Q: The target is a DUF2380 domain-containing protein from Acidobacteriota, possibly a single domain of it.

Target sequence: MRRASVWLVMVCALSGCASDPVPFTDAKAQTLEFIGWEQEIRLTPQQEAVKRAALEALPAACCGDNSAYTCCCPCNLSRSIWGLSQYLVAKQNYSASQVKDKVSEWVAFVNPKGFSGDSCYRGGCPRPFSENGCGGMNPNQVSF

Starting nanobody sequence: EVQLVESGGGLVQAGGSLRLSCVASGITISNHFLAWYRQPPGNERDWVATIVNDKTYYADSVKGRFTVSRDNAKNTLYLQMNSLEPEDTATYYCWDLDDDIWGQGTLVTVSS

A model of the two together, with the target as the first chain:
């Protein structure tokens, strides 16, 4: 109701409607920022259901028998995914499909080569991002 | 039942162009993390390009020459390869990270 013709005008007229609320520009700085969001942002049960629906539709970066929602070793890449998801749900009112798409873009931005196989079981969680790893498991010591 | 099938490889002279296709069946690849890899003879697979939604990424060695794209209506991933060099000779594979499946590969040979 409120947005049929108006949201076409908003996309064209307002850079805010076309702009990304979380543009990816700096993998190191934003990993730390998103880990902070995971620690700071609390979700309501309804918001948690949205995060869960989004992240259960994505493979875990860390291992093949988990979704992005759980991850078998809570590595810093996973924490950044959780924090980004919490922000998008709580502060930007994203739907599950919007969260899923944005998280997939984050994973590609951090490691466009992708994570293959069972990274957790092959030492990927403690390995630095620069070595096709998930940046360590200590949120105070991200390994780039 | 679920598979990715590459095609479009062949023999081409240096400076030439090829377009590779990767057709998915049994799954829908829209909004998936999709990548091209290549394996030069006697070497390991090397990353070439990735597409997620409208975002694309390229290995430094192919930037400006290769373009990855996707046609959701045809459930197909593409790699347009221009200004081909002998060093681009490889078997090219597509990969869907979301489903963790690889295609069988298509051979590209670039002659000098």
């Amino acid at each position: 109701m409120r947005r049929a013709s108006v949201w076409l005008v908003m996309v064209c007229a307002l850079s805010g409607c076309a702009s990304d609320p979380v543009p990816f520009t700096d993998a190191k700085a934003q990993t730390l920022e998103f880990i902070g969001w995971e620690q700071e942002i609390r979700l309501t049960p309804q918001q948690e259901a949205v995060k869960r629906a989004a992240l259960e539709a994505l493979p875990a970066a860390c291992c093949g028998d988990n979704s992005a929602y759980t991850c078998c070793c809570p590595c810093n890449l996973s924490r950044s995914i959780w924090g980004l998801s919490q922000y998008l749900v709580a502060k930007q009112n994203y739907s599950a499909s919007q969260v899923k798409d944005k998280v997939s873009e984050w994973v590609a931005f951090v490691n466009p080569k992708g994570f293959s196989g069972d990274s957790c079981y092959r030492g990927g969680c403690p390995r630095p991002f620069s070595e096709n790893g998930c940046g360590g498991m200590n949120p105070n010591q991200v390994s780039f | 039942e679920v598979q990715l099938v590459e095609s479009g490889g062949g023999l081409v002279q240096a400076g030439g162009s090829l377009r590779l296709s990767c057709v998915a069946s049994g799954i829908t690849i829209s909004n998936h993390f999709l990548a091209w890899y290549r394996q030069p003879p006697g070497n390991e697979r090397d990353w070439v390009a990735t597409i997620v939604n409208d975002k694309t990424y390229y290995a430094d060695s192919v930037k400006g020459r290769f373009t990855v794209s996707r046609d959701n209506a045809k459930n197909t991933l593409y790699l347009q390869m221009n200004s081909l060099e002998p060093e681009d000779t490889a078997t090219y594979y597509c990969w869907d990270l979301d489903d963790d499946i690889w295609g069988q590969g298509t051979l590209v040979t670039v002659s000098s």

A: All structures here are computed, and the effect of each mutation is inferred from those predictions rather than measured.

Q: Numbering straight along each chain, what does F33Q do in the nanobody's CDR1?

A: Predicted binding is weaker. F33 rests against the target's V107, A108, P112 and G114, whereas glutamine only grazes that area, and nanobody V52 also loses its packing against target E105. A flexible, polar side chain probably covers this largely nonpolar patch less well than a flat ring. The starting design remains the running best.

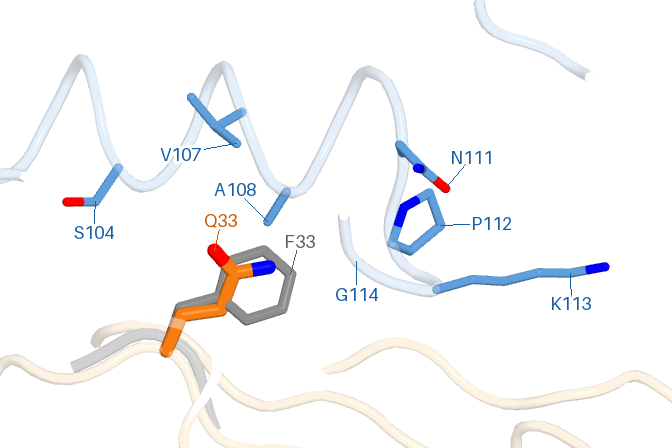
F33Q beside target V107, A108, P112 and G114, with the old side chain in gray, the new one in orange and target residues in blue. Dashes in these pictures mark polar contacts in a single prediction; some don't hold up in repeat predictions, and the text doesn't count them.

Q: What about L97I together with D100E, both in CDR3?

A: The pair gives a predicted loss and is dropped. L97 packs against target P59 and G114, while isoleucine makes only glancing contacts, and nanobody W95 loses its contact with G114. D100 has no steady partner, and glutamate just brushes target P59 and G64. Looser packing may be the cause, but the two mutations cannot be judged separately.

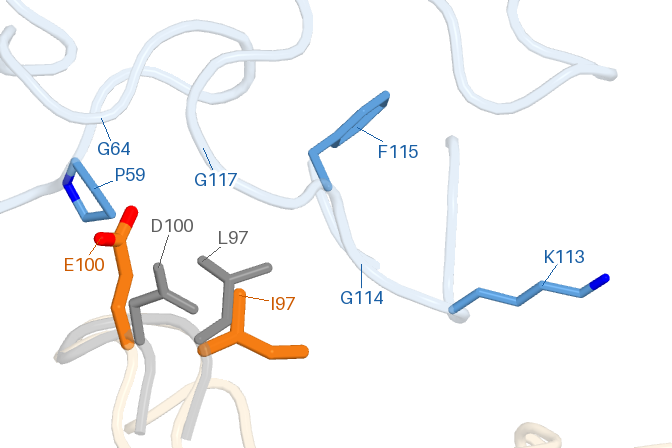
L97I and D100E with target P59, G64, G114 and F115.

Q: How does Y57L in CDR2 fare?

A: This mutant is expected to be a much weaker binder. Y57 lies against target A108, F109 and P112, and with leucine there is no reliable placement of the nanobody. Leucine is hydrophobic too, so the ring's reach and broad face may be what matters.

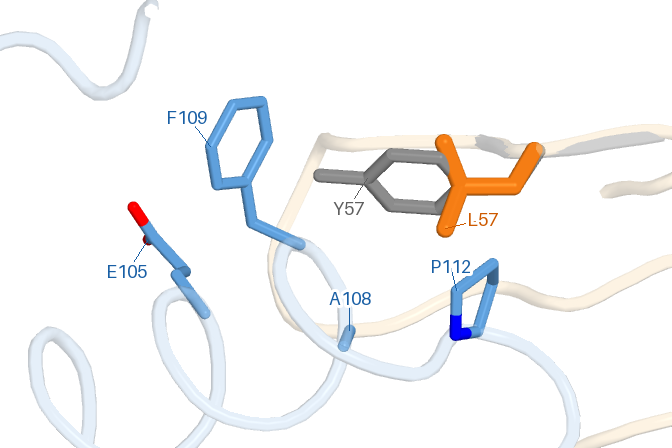
Y57L overlaid on the running best's pose, near target A108, F109 and P112.

Q: And N31D in CDR1?

A: The predicted effect is strongly negative. N31 only skims target K100 and D101, yet the aspartate mutant has no dependable binding pose. The new negative charge could pair with the lysine, but repulsion from D101 may outweigh that.

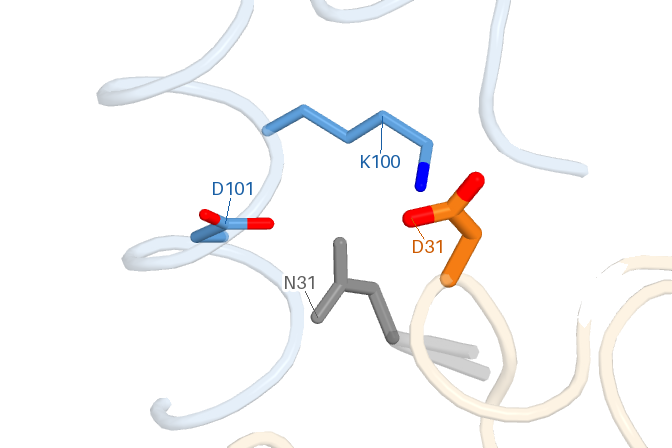
N31D next to target K100 and D101.

Q: What happens with T50D and V52I in CDR2?

A: Predicted binding is far weaker. T50 hydrogen-bonds to the backbone of target P112, and V52 sits against target S104, E105 and A108. The double mutant's position on the target is uncertain. Aspartate may be costly to bury and normally cannot donate a hydrogen bond, while isoleucine may crowd the helix. Either or both could be responsible.

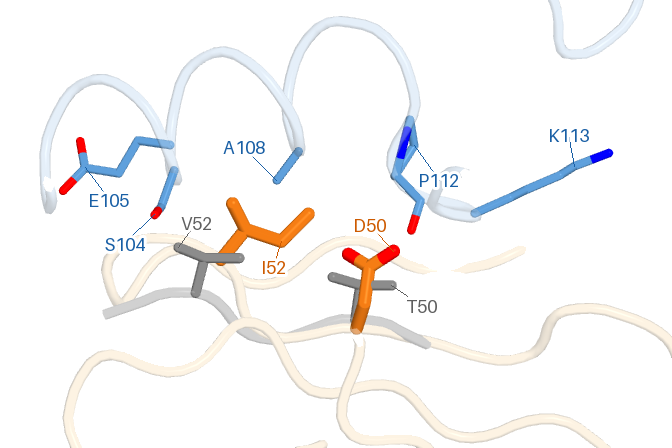
T50D and V52I superimposed on the running best's pose, with target S104, E105, A108 and P112.

Q: What does F33E do?

A: It brings a large predicted loss. The ring that covers target V107, A108, P112 and G114 is gone, and no trustworthy pose emerges. Glutamate resembles the glutamine tried earlier but adds a charge, which is probably hard to strip of water against this patch.

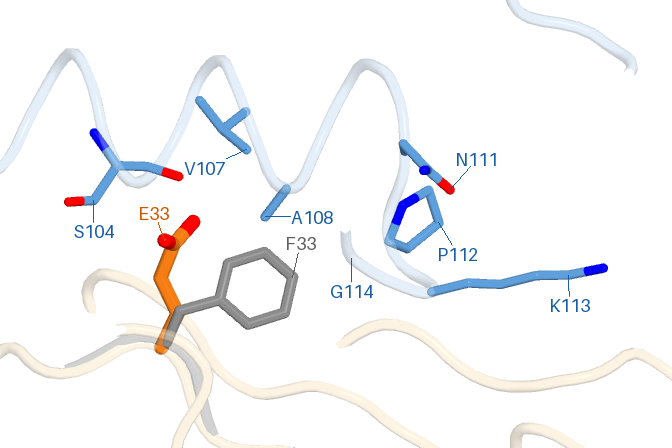
F33E placed on the running best's pose, among target V107, A108, P112 and G114.

Q: And F33I?

A: Predicted binding is again much weaker, and the complex cannot be modelled with confidence. Isoleucine keeps the nonpolar character, so that alone is not enough. Its short, branched shape presumably cannot span target V107 to G114 as the ring does.

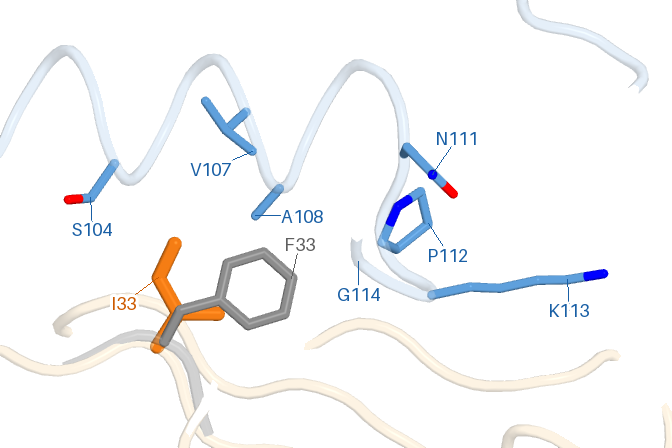
F33I overlaid on the running best's pose, beside target V107, A108, P112 and G114.

Q: How about L97W in CDR3?

A: That is a predicted gain. Leucine packs against target P59 and G114. Tryptophan keeps P59, reaches V107 in place of G114, and hydrogen-bonds to the backbone of target F115. Its large ring system, which carries an NH donor, seems to suit a site offering both nonpolar surface and exposed backbone. This mutant becomes the running best.

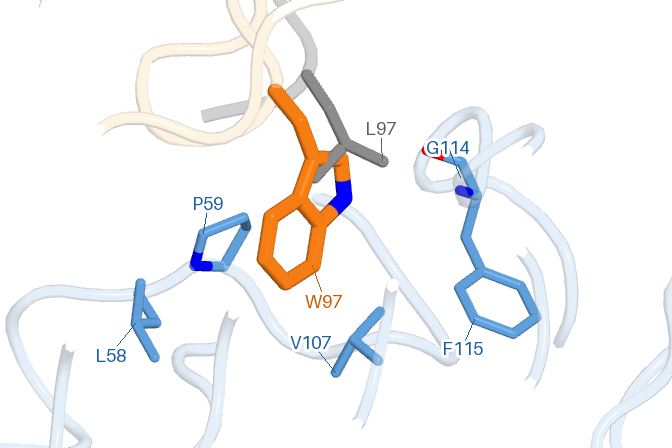
L97W with target P59, V107, G114 and F115.

Q: With W97 in place, what does W95Q do in the same loop?

A: The predicted effect is negative, and large. W95 lies along target G114, F115 and S116, whereas glutamine finds no lasting contact. Glycine leaves the backbone exposed, and a broad ring can probably cover it in a way that a slender side chain cannot. W95 stays.

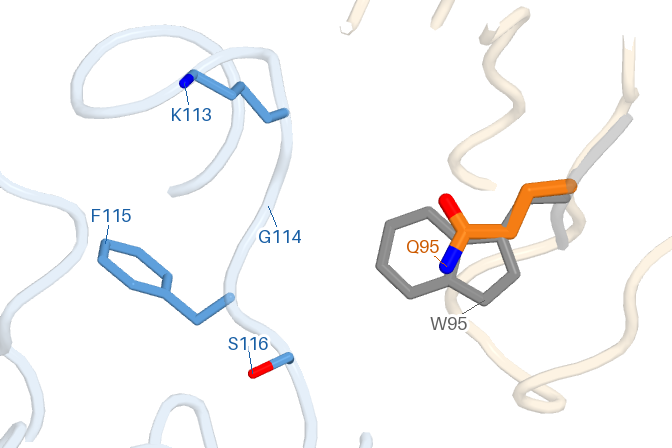
W95Q near target G114, F115 and S116.

Q: What comes of N53V with D54E in CDR2?

A: This mutant is expected to be a stronger binder. N53 hydrogen-bonds to target E105, while valine packs against both D101 and E105. D54 holds a negative charge close to E105, and glutamate only brushes that residue. Nanobody N31 also gains a hydrogen bond to target D101. Better packing and eased repulsion are both plausible, and neither mutation can claim the credit alone. Both join the running best.

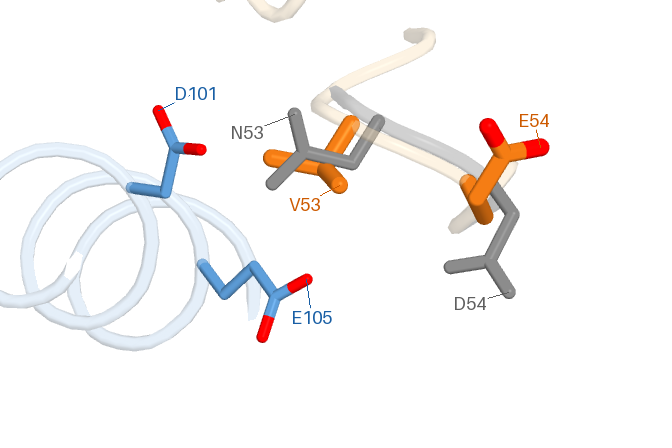
N53V and D54E facing target D101 and E105.

Q: What is the result of T50K?

A: Predicted binding is much weaker. Threonine hydrogen-bonds to the backbone of target P112, and the lysine mutant has no well-defined pose. Lysine can donate hydrogen bonds, but it is long and charged, and this spot seems to call for a short, neutral group.

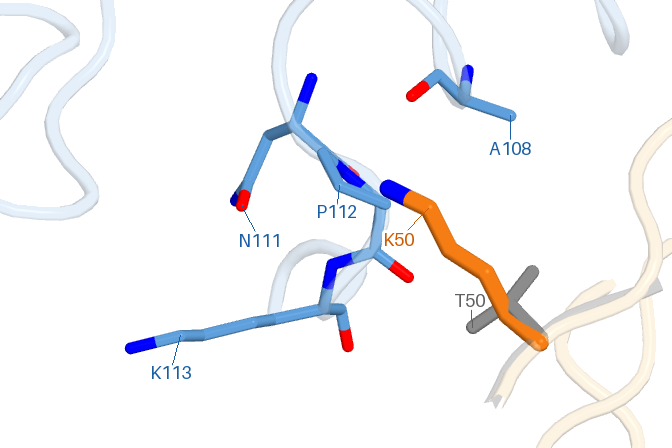
T50K superimposed on the running best's pose, near target A108, P112 and K113.

Q: And V52S?

A: A large predicted loss follows. Valine nestles against the target helix at S104, E105 and A108, and with serine the docking becomes unreliable. The smaller, polar side chain probably leaves that surface poorly filled.

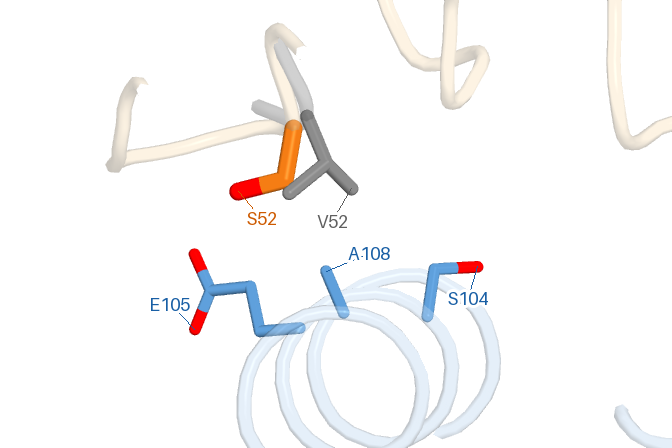
V52S placed on the running best's pose, with target S104, E105 and A108.

Q: How does F33Y compare with the running best?

A: It is expected to be a far weaker binder. Tyrosine still packs against target V107 and A108. It trades phenylalanine's packing on P112 and G114 for hydrogen bonds to the backbone of N111, P112 and G114. These contacts look favorable and do not explain the loss, though burying a hydroxyl may cost more than the bonds return.

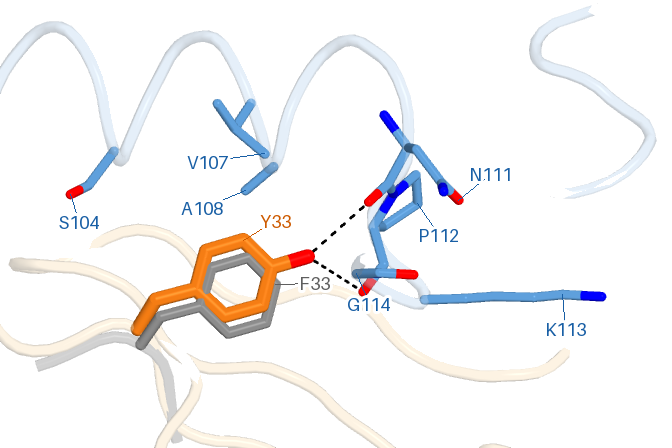
F33Y with target V107, A108, N111, P112 and G114.

Q: What about V53T combined with Y57F?

A: Predicted binding is about the same. Threonine keeps valine's packing against target D101 and E105 and adds a hydrogen bond to E105. Phenylalanine keeps tyrosine's contacts with target A108 and P112 and also meets F109. Both preserve shape, and the hydroxyl at 57 looks dispensable, although opposing effects could cancel. The running best keeps V53 and Y57.

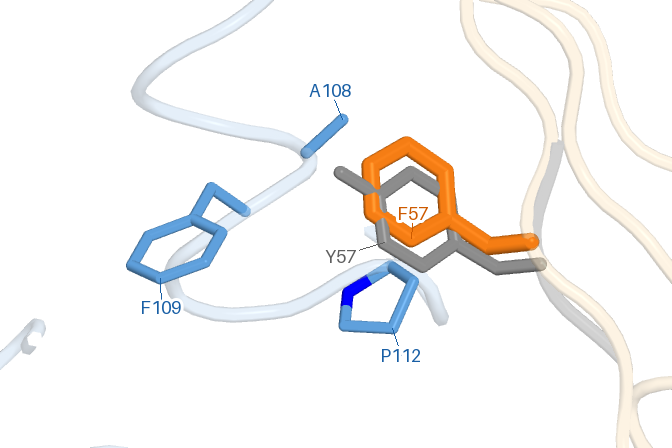
Y57F, from the V53T and Y57F mutant, beside target A108, F109 and P112.

Q: What does D98V do in CDR3?

A: The predicted effect is positive. D98 forms a salt bridge with target K100, which valine gives up to pack against target L58. A salt bridge must compete with water, so covering a nonpolar side chain may be worth more here. V98 is carried into the running best.

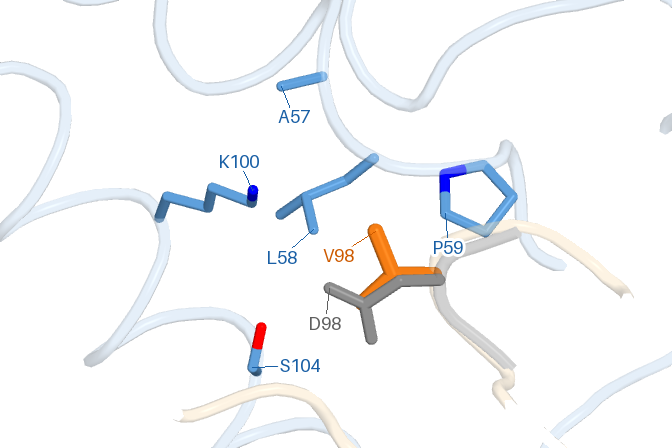
D98V with target L58 and K100.

Q: And W95I?

A: Predicted binding is far weaker. W95 rests on target G114, but isoleucine has no stable contact. Nanobody W97 picks up G114 while losing target P59 and V107. This suggests that W95 both covers the target loop and holds W97 in position. It stays.

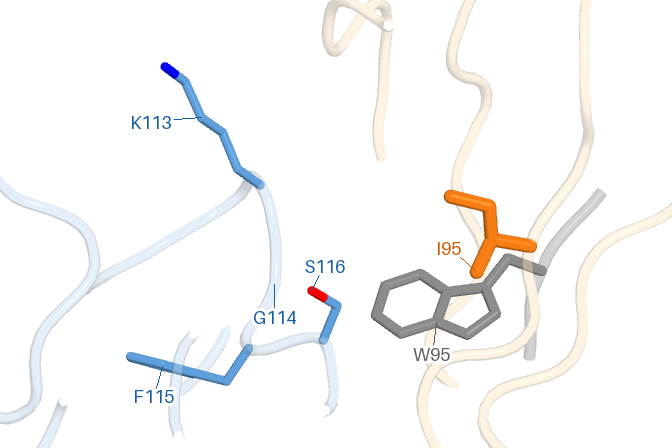
W95I near target K113, G114, F115 and S116.

Q: How does W97Y fare?

A: The predicted effect is essentially neutral. Tyrosine keeps the packing against target P59 and V107, and it packs against F115 where tryptophan hydrogen-bonds to the backbone. A large aromatic ring therefore seems to matter more than that particular bond. The running best retains W97.

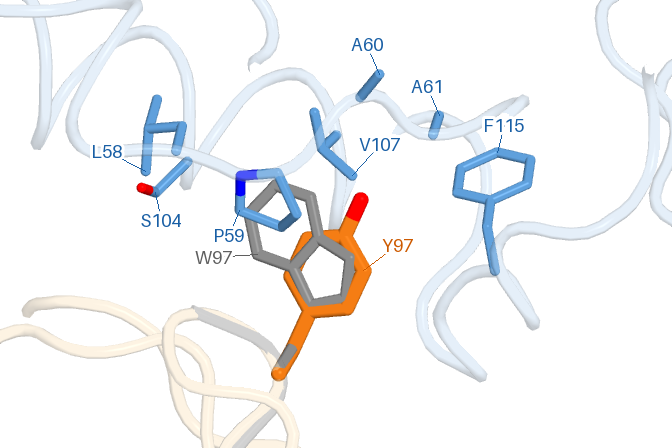
W97Y with target P59, V107 and F115.

Q: What happens with F33W?

A: Predicted binding is weaker. Tryptophan keeps phenylalanine's contacts with target V107, A108, P112 and G114 and adds N111, so the contacts do not account for the result. The larger ring may simply fit less comfortably. F33 stays.

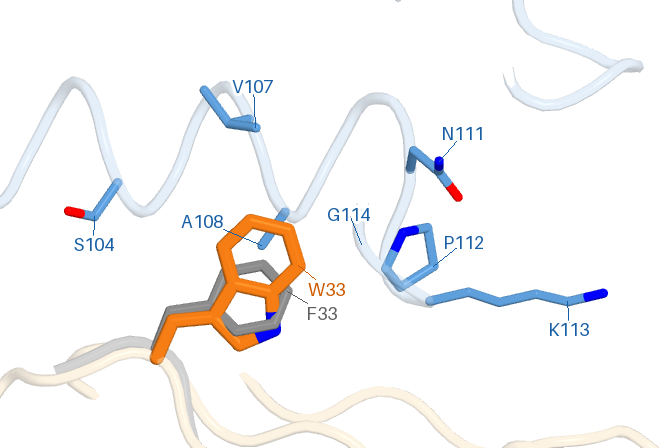
F33W among target V107, A108, N111, P112 and G114.

Q: Which design is best overall?

A: The one carrying N53V, D54E, L97W and D98V. It is expected to be a much stronger binder than the starting nanobody, and its interface is modelled with confidence.

Its sequence is: EVQLVESGGGLVQAGGSLRLSCVASGITISNHFLAWYRQPPGNERDWVATIVVEKTYYADSVKGRFTVSRDNAKNTLYLQMNSLEPEDTATYYCWDWVDDIWGQGTLVTVSS

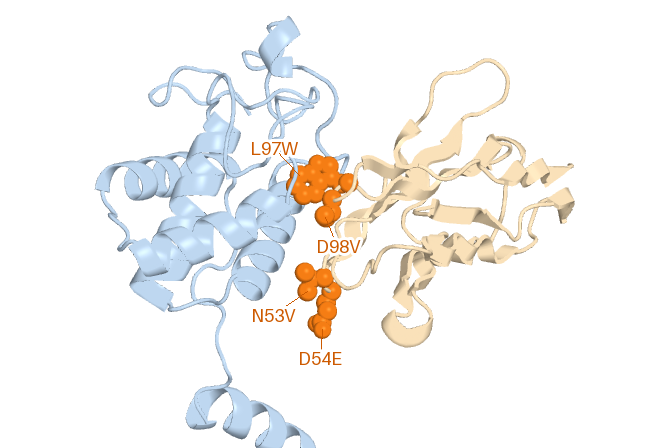
The whole final complex, with the target in pale blue, the nanobody in pale orange and side chains that differ from the start as orange spheres.

Q: What does this target want from a binder?

A: The predictions favor close-fitting, largely nonpolar cover for the target's helix from D101 to F109, the loop that follows it, and the patch at L58 and P59.

On the nanobody, position 33 favors phenylalanine over every alternative tried, including the other aromatics. Position 95 favors tryptophan over target G114. Position 97 takes tryptophan or tyrosine against target P59 and V107, and position 57 favors a ring against target A108 and P112. Valine suits position 52 on the helix and position 98 beside target L58.

Polar groups have specific places. Nanobody T50 and framework W47 hydrogen-bond to the backbone of target P112, and framework Y37 to that of K113, though the framework residues are untested. Near the target's acidic D101 and E105, the predictions favor a neutral N31, and valine or perhaps threonine at 53 alongside E54.

They argue against charges at 33 and 50, aspartate at 31, serine at 52, and smaller, nonaromatic side chains at 33, 57 and 95. Extra hydrogen bonds or a salt bridge do not guarantee stronger predicted binding on this surface, where fit appears to count for more.